The target is the Activator of Hsp90 ATPase homologue 1/2-like C-terminal domain-containing protein from Nocardioidaceae.

Target sequence: MSTPPFIPADHLGAVNRALTTTTRGGEELRMLVVERSYDADPDEVWDALTTKERIPRWLMPVTGDFEVGGRYQLEGNAGGEILACDRPKLLSITWDYGDMRSWVDATLTAAGGRTLLRLEHSAPVPPEQWKEFGPSAVGIGWEQMLLGLALHLAAPDAEKIDPMSPDVLPAMIEHTQGSAAAWVEADIAFGTFPEQARAAGERCVAAYTAFPE

Starting binder sequence: GRRKRVRIRIRLIIRYRDGSVEVLNFSFPAEASEDDRDFLELFPSLFMMVLYYLYGPDDAEEVIQEAEIIFED

Computed backbone of the complex, before any changes:
């Protein structure tokens, strides 16, 4: 029996999830909250989040000017503005992709020799899009990023895992399924009818576990 | 606009340091209208880039992501 590269349940259980609303410029935004603690001090977590040469080792290549008023660009993906950078406590950025802008705030709090990361993603979400995909649409993605950060912080010199290997793929599928189930529960707690929330979560799992054609 | 059955297609073009190229095509069904385009593009962006960089080989040199929404009647 082979040992998986990580235990999905441990990482799923490490995350707290919530949904709420906020307002920006008179527009109501859905806010998705993910919290997770890491076994590292705030300066170490901050370094992993903000050092351009380190980010590719757990996420993807990034360029830009990481100062307030500067811009960042993930290679081939979202970019945005740096709105606040209060080292090592608060990073506030826009998340721009195509014509859409959303907002991401990451805060770090020292607690008992560990660091609590709280990530808040605020976006304008039309009601019909919420019905189709729910919070799992972006929630699974944020949790996968935070999983990658956890693996990197635990073993900074290790190679990134290969998700297509026989040893890894089952764990990734289990993690995706568990993340979607947890976001379905958050969606229900937010007020969504259970059958709608479950159907949306299932659509997201299908999308996140689709194989190449 | 009226919501329709669509397919969301994502193409990931990976160039490796040895010069080889891999093209991955993903597609899945959804219901959407033209008014939903920006949000639907956000979803694939997080999904595909996180999936590749968390799980892909370290020897990739360049990744190009293209996303499109195909309205099928």
């Amino acid at each position: 029996m082979s040992t998986p590269p990580f235990i999905p349940a441990d990482h799923l259980g490490a995350v707290n999830r919530a949904l709420t609303t906020t307002t920006r410029g008179g527009e109501e935004l859905r806010m998705l909250v993910v919290e997770r603690s890491y076994d590292a001090d705030p300066d170490e977590v901050w370094d992993a989040l903000t050092t351009k040469e380190r980010i590719p080792r757990w996420l993807m290549p990034v360029t830009g000017d990481f100062e307030v008023g500067g811009r960042y660009q993930l290679e081939g993906n979202a970019g945005g503005e740096i709105l606040a950078c209060d080292r090592p406590k608060l990073l506030s950025i826009t998340w721009d992709y195509g014509d859409m802008r959303s907002w991401v705030d990451a805060t770090l709090t020292a607690a008992g020799g560990r660091t609590l990361l709280r990530l808040e993603h605020s976006a304008p979400v039309p009601p019909e899009q919420w019905k189709e995909f729910g919070p799992s649409a972006v929630g699974i993605g944020w949790e996968q990023m935070l999983l990658g950060l956890a693996l990197h912080l635990a073993a900074p010199d290790a190679e990134k895992i290969d998700p297509m290997s026989p040893d890894v793929l089952p764990a990734m599928i289990e993690h995706t399924q568990g993340s979607a189930a947890a976001w379905v529960e958050a969606d229900i707690a937010f007020g969504t009818f259970p059958e709608q929330a479950r159907a949306a979560g299932e659509r997201c799992v299908a999308a996140y576990t689709a194989f190449p054609e | 606009g009226r919501r329709k059955r669509v397919r969301i297609r994502i193409r990931l073009i990976i160039r490796y340091r040895d010069g080889s190229v891999e093209v991955l095509n993903f597609s899945f069904p959804a219901e959407a209208s033209e008014d939903d385009r920006d949000f639907l593009e956000l979803f694939p962006s997080l999904f595909m880039m996180v999936l590749y960089y968390l799980y892909g080989p370290d020897d990739a040199e360049e990744v190009i992501q293209e996303a499109e929404i195909i309205f099928e009647d």

All structures and binding changes here are computed from modelled interfaces, not measured.

The starting binder, the first parent, cannot be placed reliably on the target, so the contacts of its helix residue D38 are unknown. Is D38->N likely to hurt the interaction?

Prediction: No, the interaction probably stays the same, and the parent is kept. N38 lies against target M100, but removing the charge brings no evident benefit.

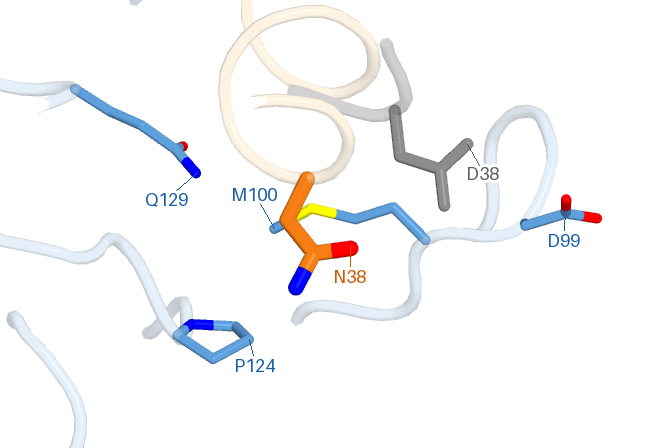
D38->N near target D99 and M100, with the old side chain gray, the new one orange and target residues blue. Here and below, any dashes link polar atoms that lie close in one sampled model; the discussion ignores those that don't recur across predictions.

F28, on the binder's second strand, likewise has no reliable contacts. How should the F28->I mutant rank against the parent?

Prediction: Above it, making this the new parent. I28 rests on target A207, where a smaller, branched side chain may fit better than a ring.

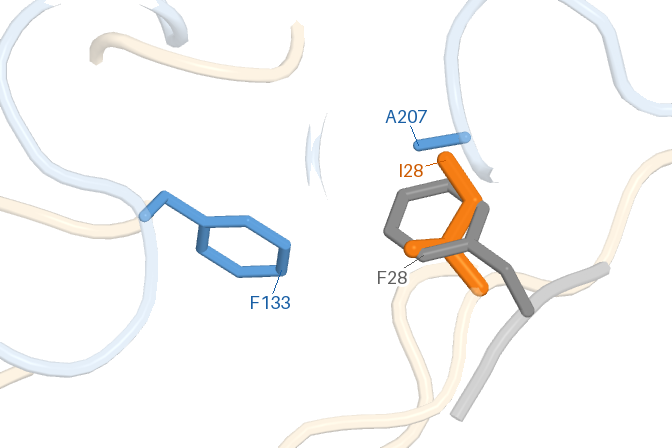
F28->I with target F133 and A207.

Binder V50, in the helix, sits against target Q144 and Y208. True or false: V50->L strengthens predicted binding.

Prediction: False; binding is expected to weaken, so V50 stays. Leucine keeps both partners, but binder Y55 loses target M164, suggesting that the extra bulk displaces nearby packing.

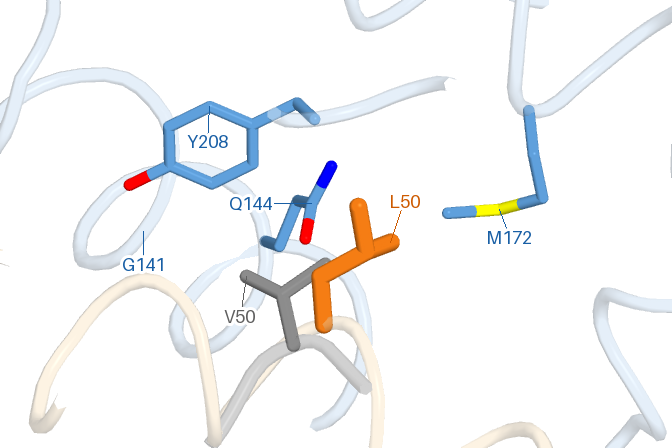
V50->L with target Q144 and Y208.

Near the end of the helix, binder L54 touches target P163 and M172. Would L54->M hurt the binder's grip?

Prediction: No, the modelled grip improves greatly, and the mutation is carried forward. M54 keeps both contacts and adds target M164, while the backbone of binder Y53 gains a hydrogen bond to target K160. The longer, flexible methionine probably follows this nonpolar surface more closely.

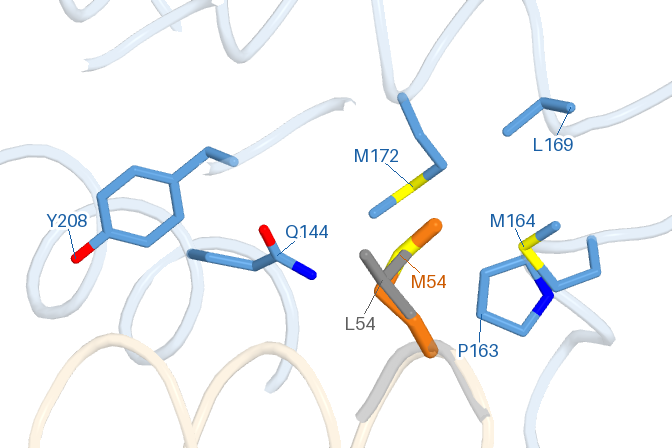
L54->M with target P163, M164 and M172.

On the third strand, binder Q65 hydrogen-bonds to target N77. Is Q65->Y likely to harm the interaction?

Prediction: Yes, severely, so Q65 is retained. Tyrosine only grazes target G76, and the bond from binder Y53 to target K160 disappears. Losing both hydrogen bonds seems to outweigh some new packing elsewhere.

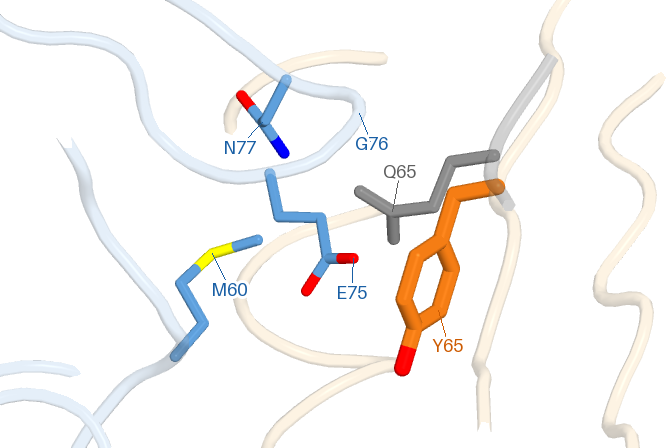
Q65->Y with target G76 and N77.

Binder M49 reaches from the helix in among target L59, M60, W142 and M145. Where should M49->F rank relative to the parent?

Prediction: Far below it, and the mutant is dropped. Phenylalanine retains only target M60 and M145, and binder L46, Y53 and M54 each lose a contact. A rigid ring probably cannot follow the shape of this pocket.

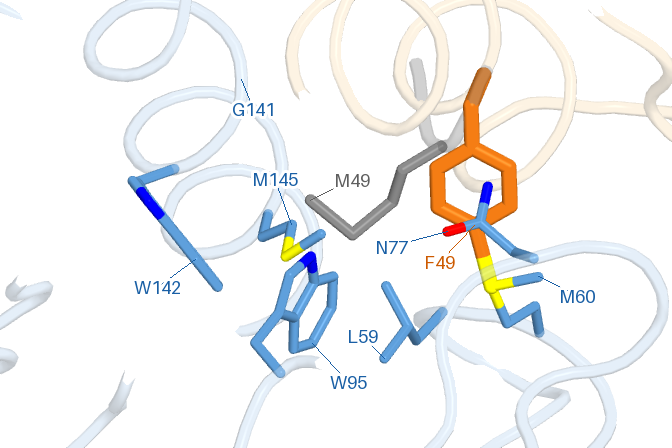
M49->F with target L59, M60, W142 and M145.

Its helix neighbour, binder M48, leans on target Y97. True or false: M48->W tightens modelled binding.

Prediction: False; computed binding is much weaker, so M48 remains. Tryptophan keeps target Y97 and adds N77, and other contacts appear, but binder L46, Y53 and Y55 lose target G141, P163 and P212, respectively. The large ring may shift the whole helix.

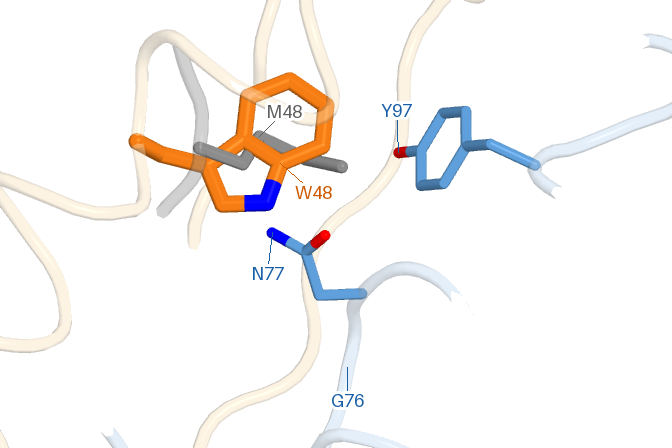
M48->W with target N77 and Y97.

On the second strand, binder N25 shares a backbone-to-backbone hydrogen bond with target E213, which binder S27 just brushes. Would N25->Y/S27->H loosen the binder's hold?

Prediction: Yes, predicted binding falls sharply, and the parent stands. The mutant has no dependable placement, so contacts cannot explain the loss, and neither mutation can be blamed alone.

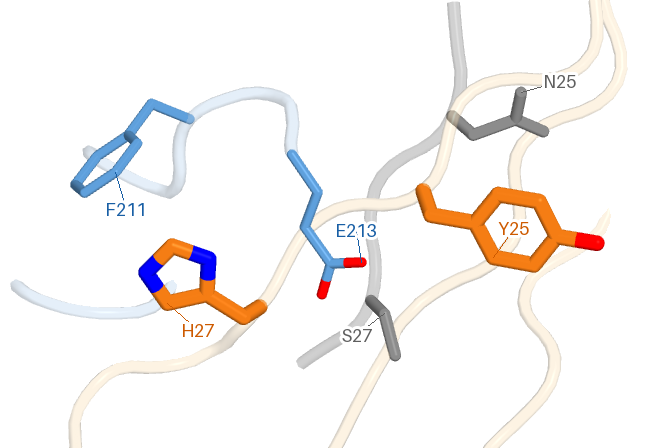
N25->Y/S27->H with target F211 and E213.

The parent still has strand residue Q65 bonded to target N77. Is Q65->H likely to hurt the interaction?

Prediction: Yes, it likely hurts a great deal, and Q65 stays. Histidine contacts target G76 and bonds to its backbone instead, while binder M48 loses target Y97. As with tyrosine, the bond to target N77 and the one from binder Y53 to target K160 both go, which may explain both results.

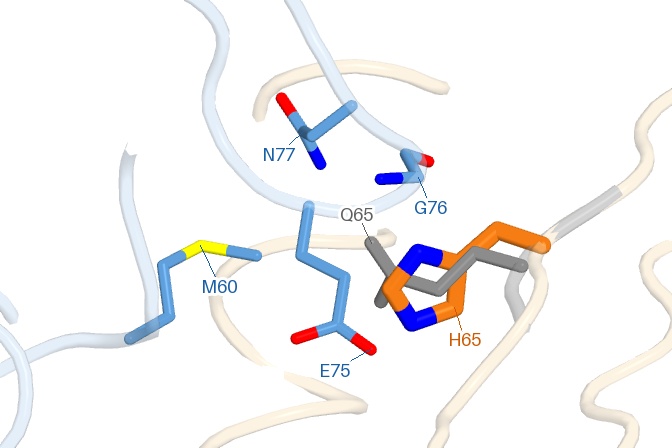
Q65->H with target G76 and N77.

Binder F47, in the helix, lies against target A207 and Y208, and the backbone of binder G56, in the following loop, hydrogen-bonds to target K160. How should F47->L/G56->V rank against the parent?

Prediction: Above it, and both mutations are kept. L47 has the same partners, and V56 lightly touches target K160. Binder D38 and E41 gain contacts with target M100, binder F39 meets target F133, and D38 no longer sits close to the like-charged target D99. The helix may settle better, though neither mutation can be credited separately.

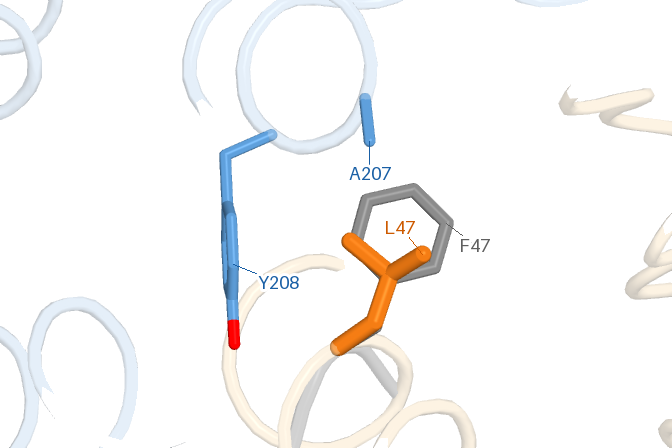
F47->L with target A207 and Y208.

In the helix, binder E41 touches target G98 and bonds to the backbone of target D99 and M100, close to the negative charge of D99. Binder P44 has no lasting contact. True or false: E41->D/P44->T strengthens predicted binding.

Prediction: True, modelled binding improves, and this mutant becomes the parent. Both new residues rest on target Y97, binder M48 reaches target N77, and binder D58 bonds to the backbone of target K160. Less charge repulsion or the removal of a proline from the helix could be responsible, but the two changes are not separated.

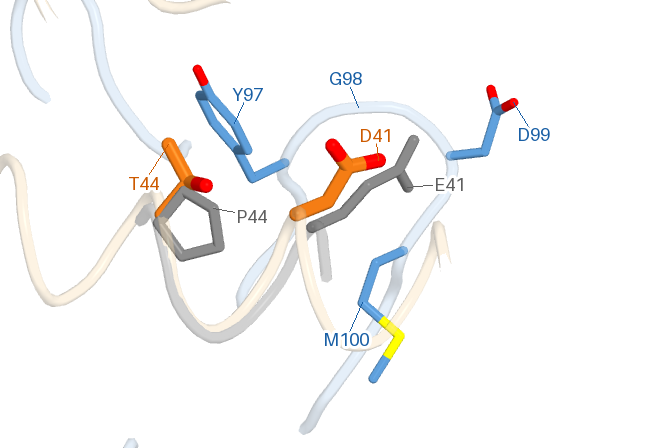
E41->D/P44->T with target Y97, G98, D99 and M100.

Binder R3, in a loop, forms a salt bridge with target E132. Would R3->I hurt the binder's grip?

Prediction: No, binding is expected to hold steady, and the parent is unchanged. Isoleucine finds no stable partner, so the salt bridge may contribute little, as is common for charges exposed to water.

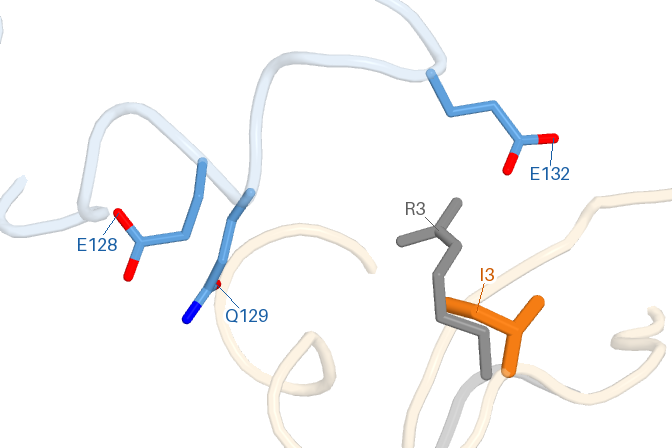
R3->I with target E128, Q129 and E132.

Early in the helix, binder F39 nestles among target V125, Q129, F133 and A137. Is F39->Y likely to damage the interaction?

Prediction: No, it probably stays the same, and F39 is kept. Tyrosine adds target W130 and a hydrogen bond to the backbone of target G134. That bond may only repay the cost of taking the hydroxyl out of water.

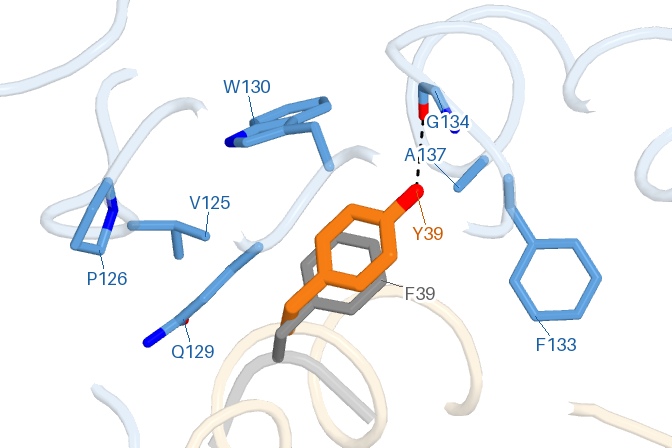
F39->Y with target W130, F133 and G134.

Helix residue D38 of the binder now rests on target M100. Where should D38->L rank against the parent?

Prediction: Level with it, so the mutation is not adopted. Leucine touches target D99 as well as M100. As with asparagine, the charge at this position appears dispensable.

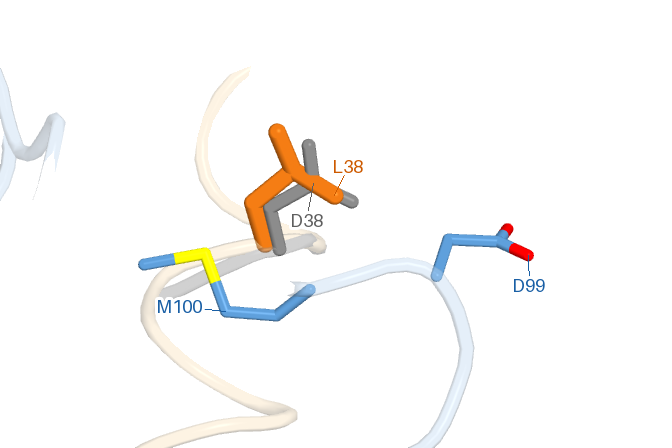
D38->L with target D99 and M100.

While binder D38 touches target M100, binder M49, further along the helix, now contacts target L59, W95, G141, W142 and M145. True or false: D38->Y/M49->L improves computed binding.

Prediction: False; predicted binding is essentially unchanged, and the parent stays. Y38 spreads over target M100, P124 and P126, and L49 meets target L59, M60 and W95. The pocket seems to accept leucine more readily than phenylalanine, although one mutation could be masking the other.

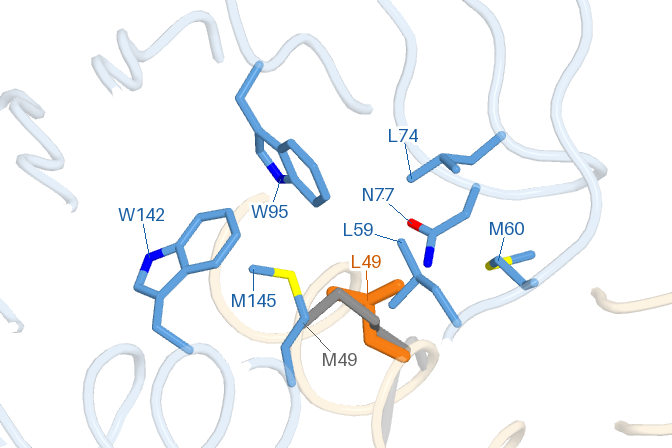
M49->L with target L59, M60 and W95.

Binder N25 pairs its strand backbone with that of target E213, and binder F39 extends from the helix to target V125, Q129, F133 and A137. Would N25->V/F39->T weaken the binder's hold?

Prediction: No, modelled binding holds steady, and the parent is retained. V25 preserves the backbone bond, while T39 touches only target Q129. A ring at binder position 39 appears unnecessary, unless valine, which suits strands, offsets its loss.

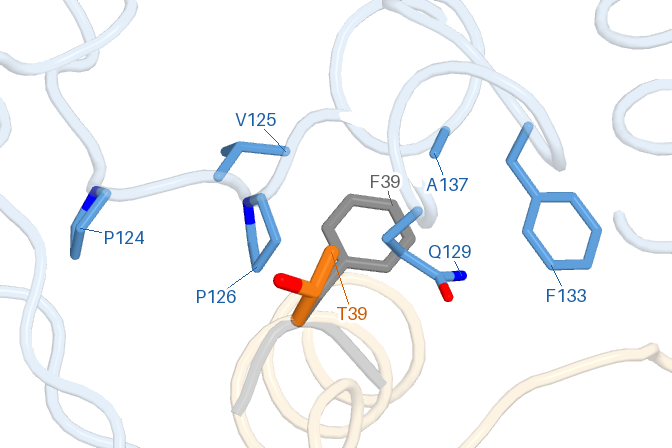
F39->T with target V125, Q129, F133 and A137.

The best design overall carries F28->I/E41->D/P44->T/F47->L/L54->M/G56->V. It is predicted to bind far better than the start, with a confidently modelled interface.

Final binder sequence: GRRKRVRIRIRLIIRYRDGSVEVLNFSIPAEASEDDRDFLDLFTSLLMMVLYYMYVPDDAEEVIQEAEIIFED

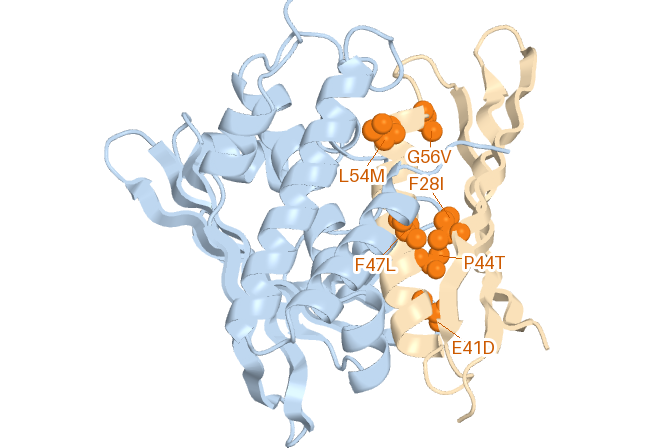
The final complex, with the target pale blue, the binder pale orange and side chains that differ from the start as orange spheres.

Against this target, the predictions favor a largely nonpolar helix with carefully sized side chains. On the binder, that means methionine at 54 against target P163 and M172, valine at 50 against target Q144 and Y208, methionine at 48 beside target Y97, and methionine, or perhaps leucine, at 49 in the pocket around target L59 and W95. Binder L42, F43, L46 and Y53 extend this face in the model, though they are never varied.

Beside the helix, the predictions prefer isoleucine to phenylalanine at binder position 28, and glutamine to tyrosine or histidine at 65. The binder's L47 with V56, and D41 with T44, are favored as pairs. Its positions 3, 38 and 39 appear tolerant, and extra contacts there bring no predicted gain.

The main thing to avoid is added bulk where the fit seems close. Aromatic rings at binder positions 48, 49 or 65, leucine at 50, and the combination of Y25 with H27 all weaken predicted binding, in several cases despite making new contacts.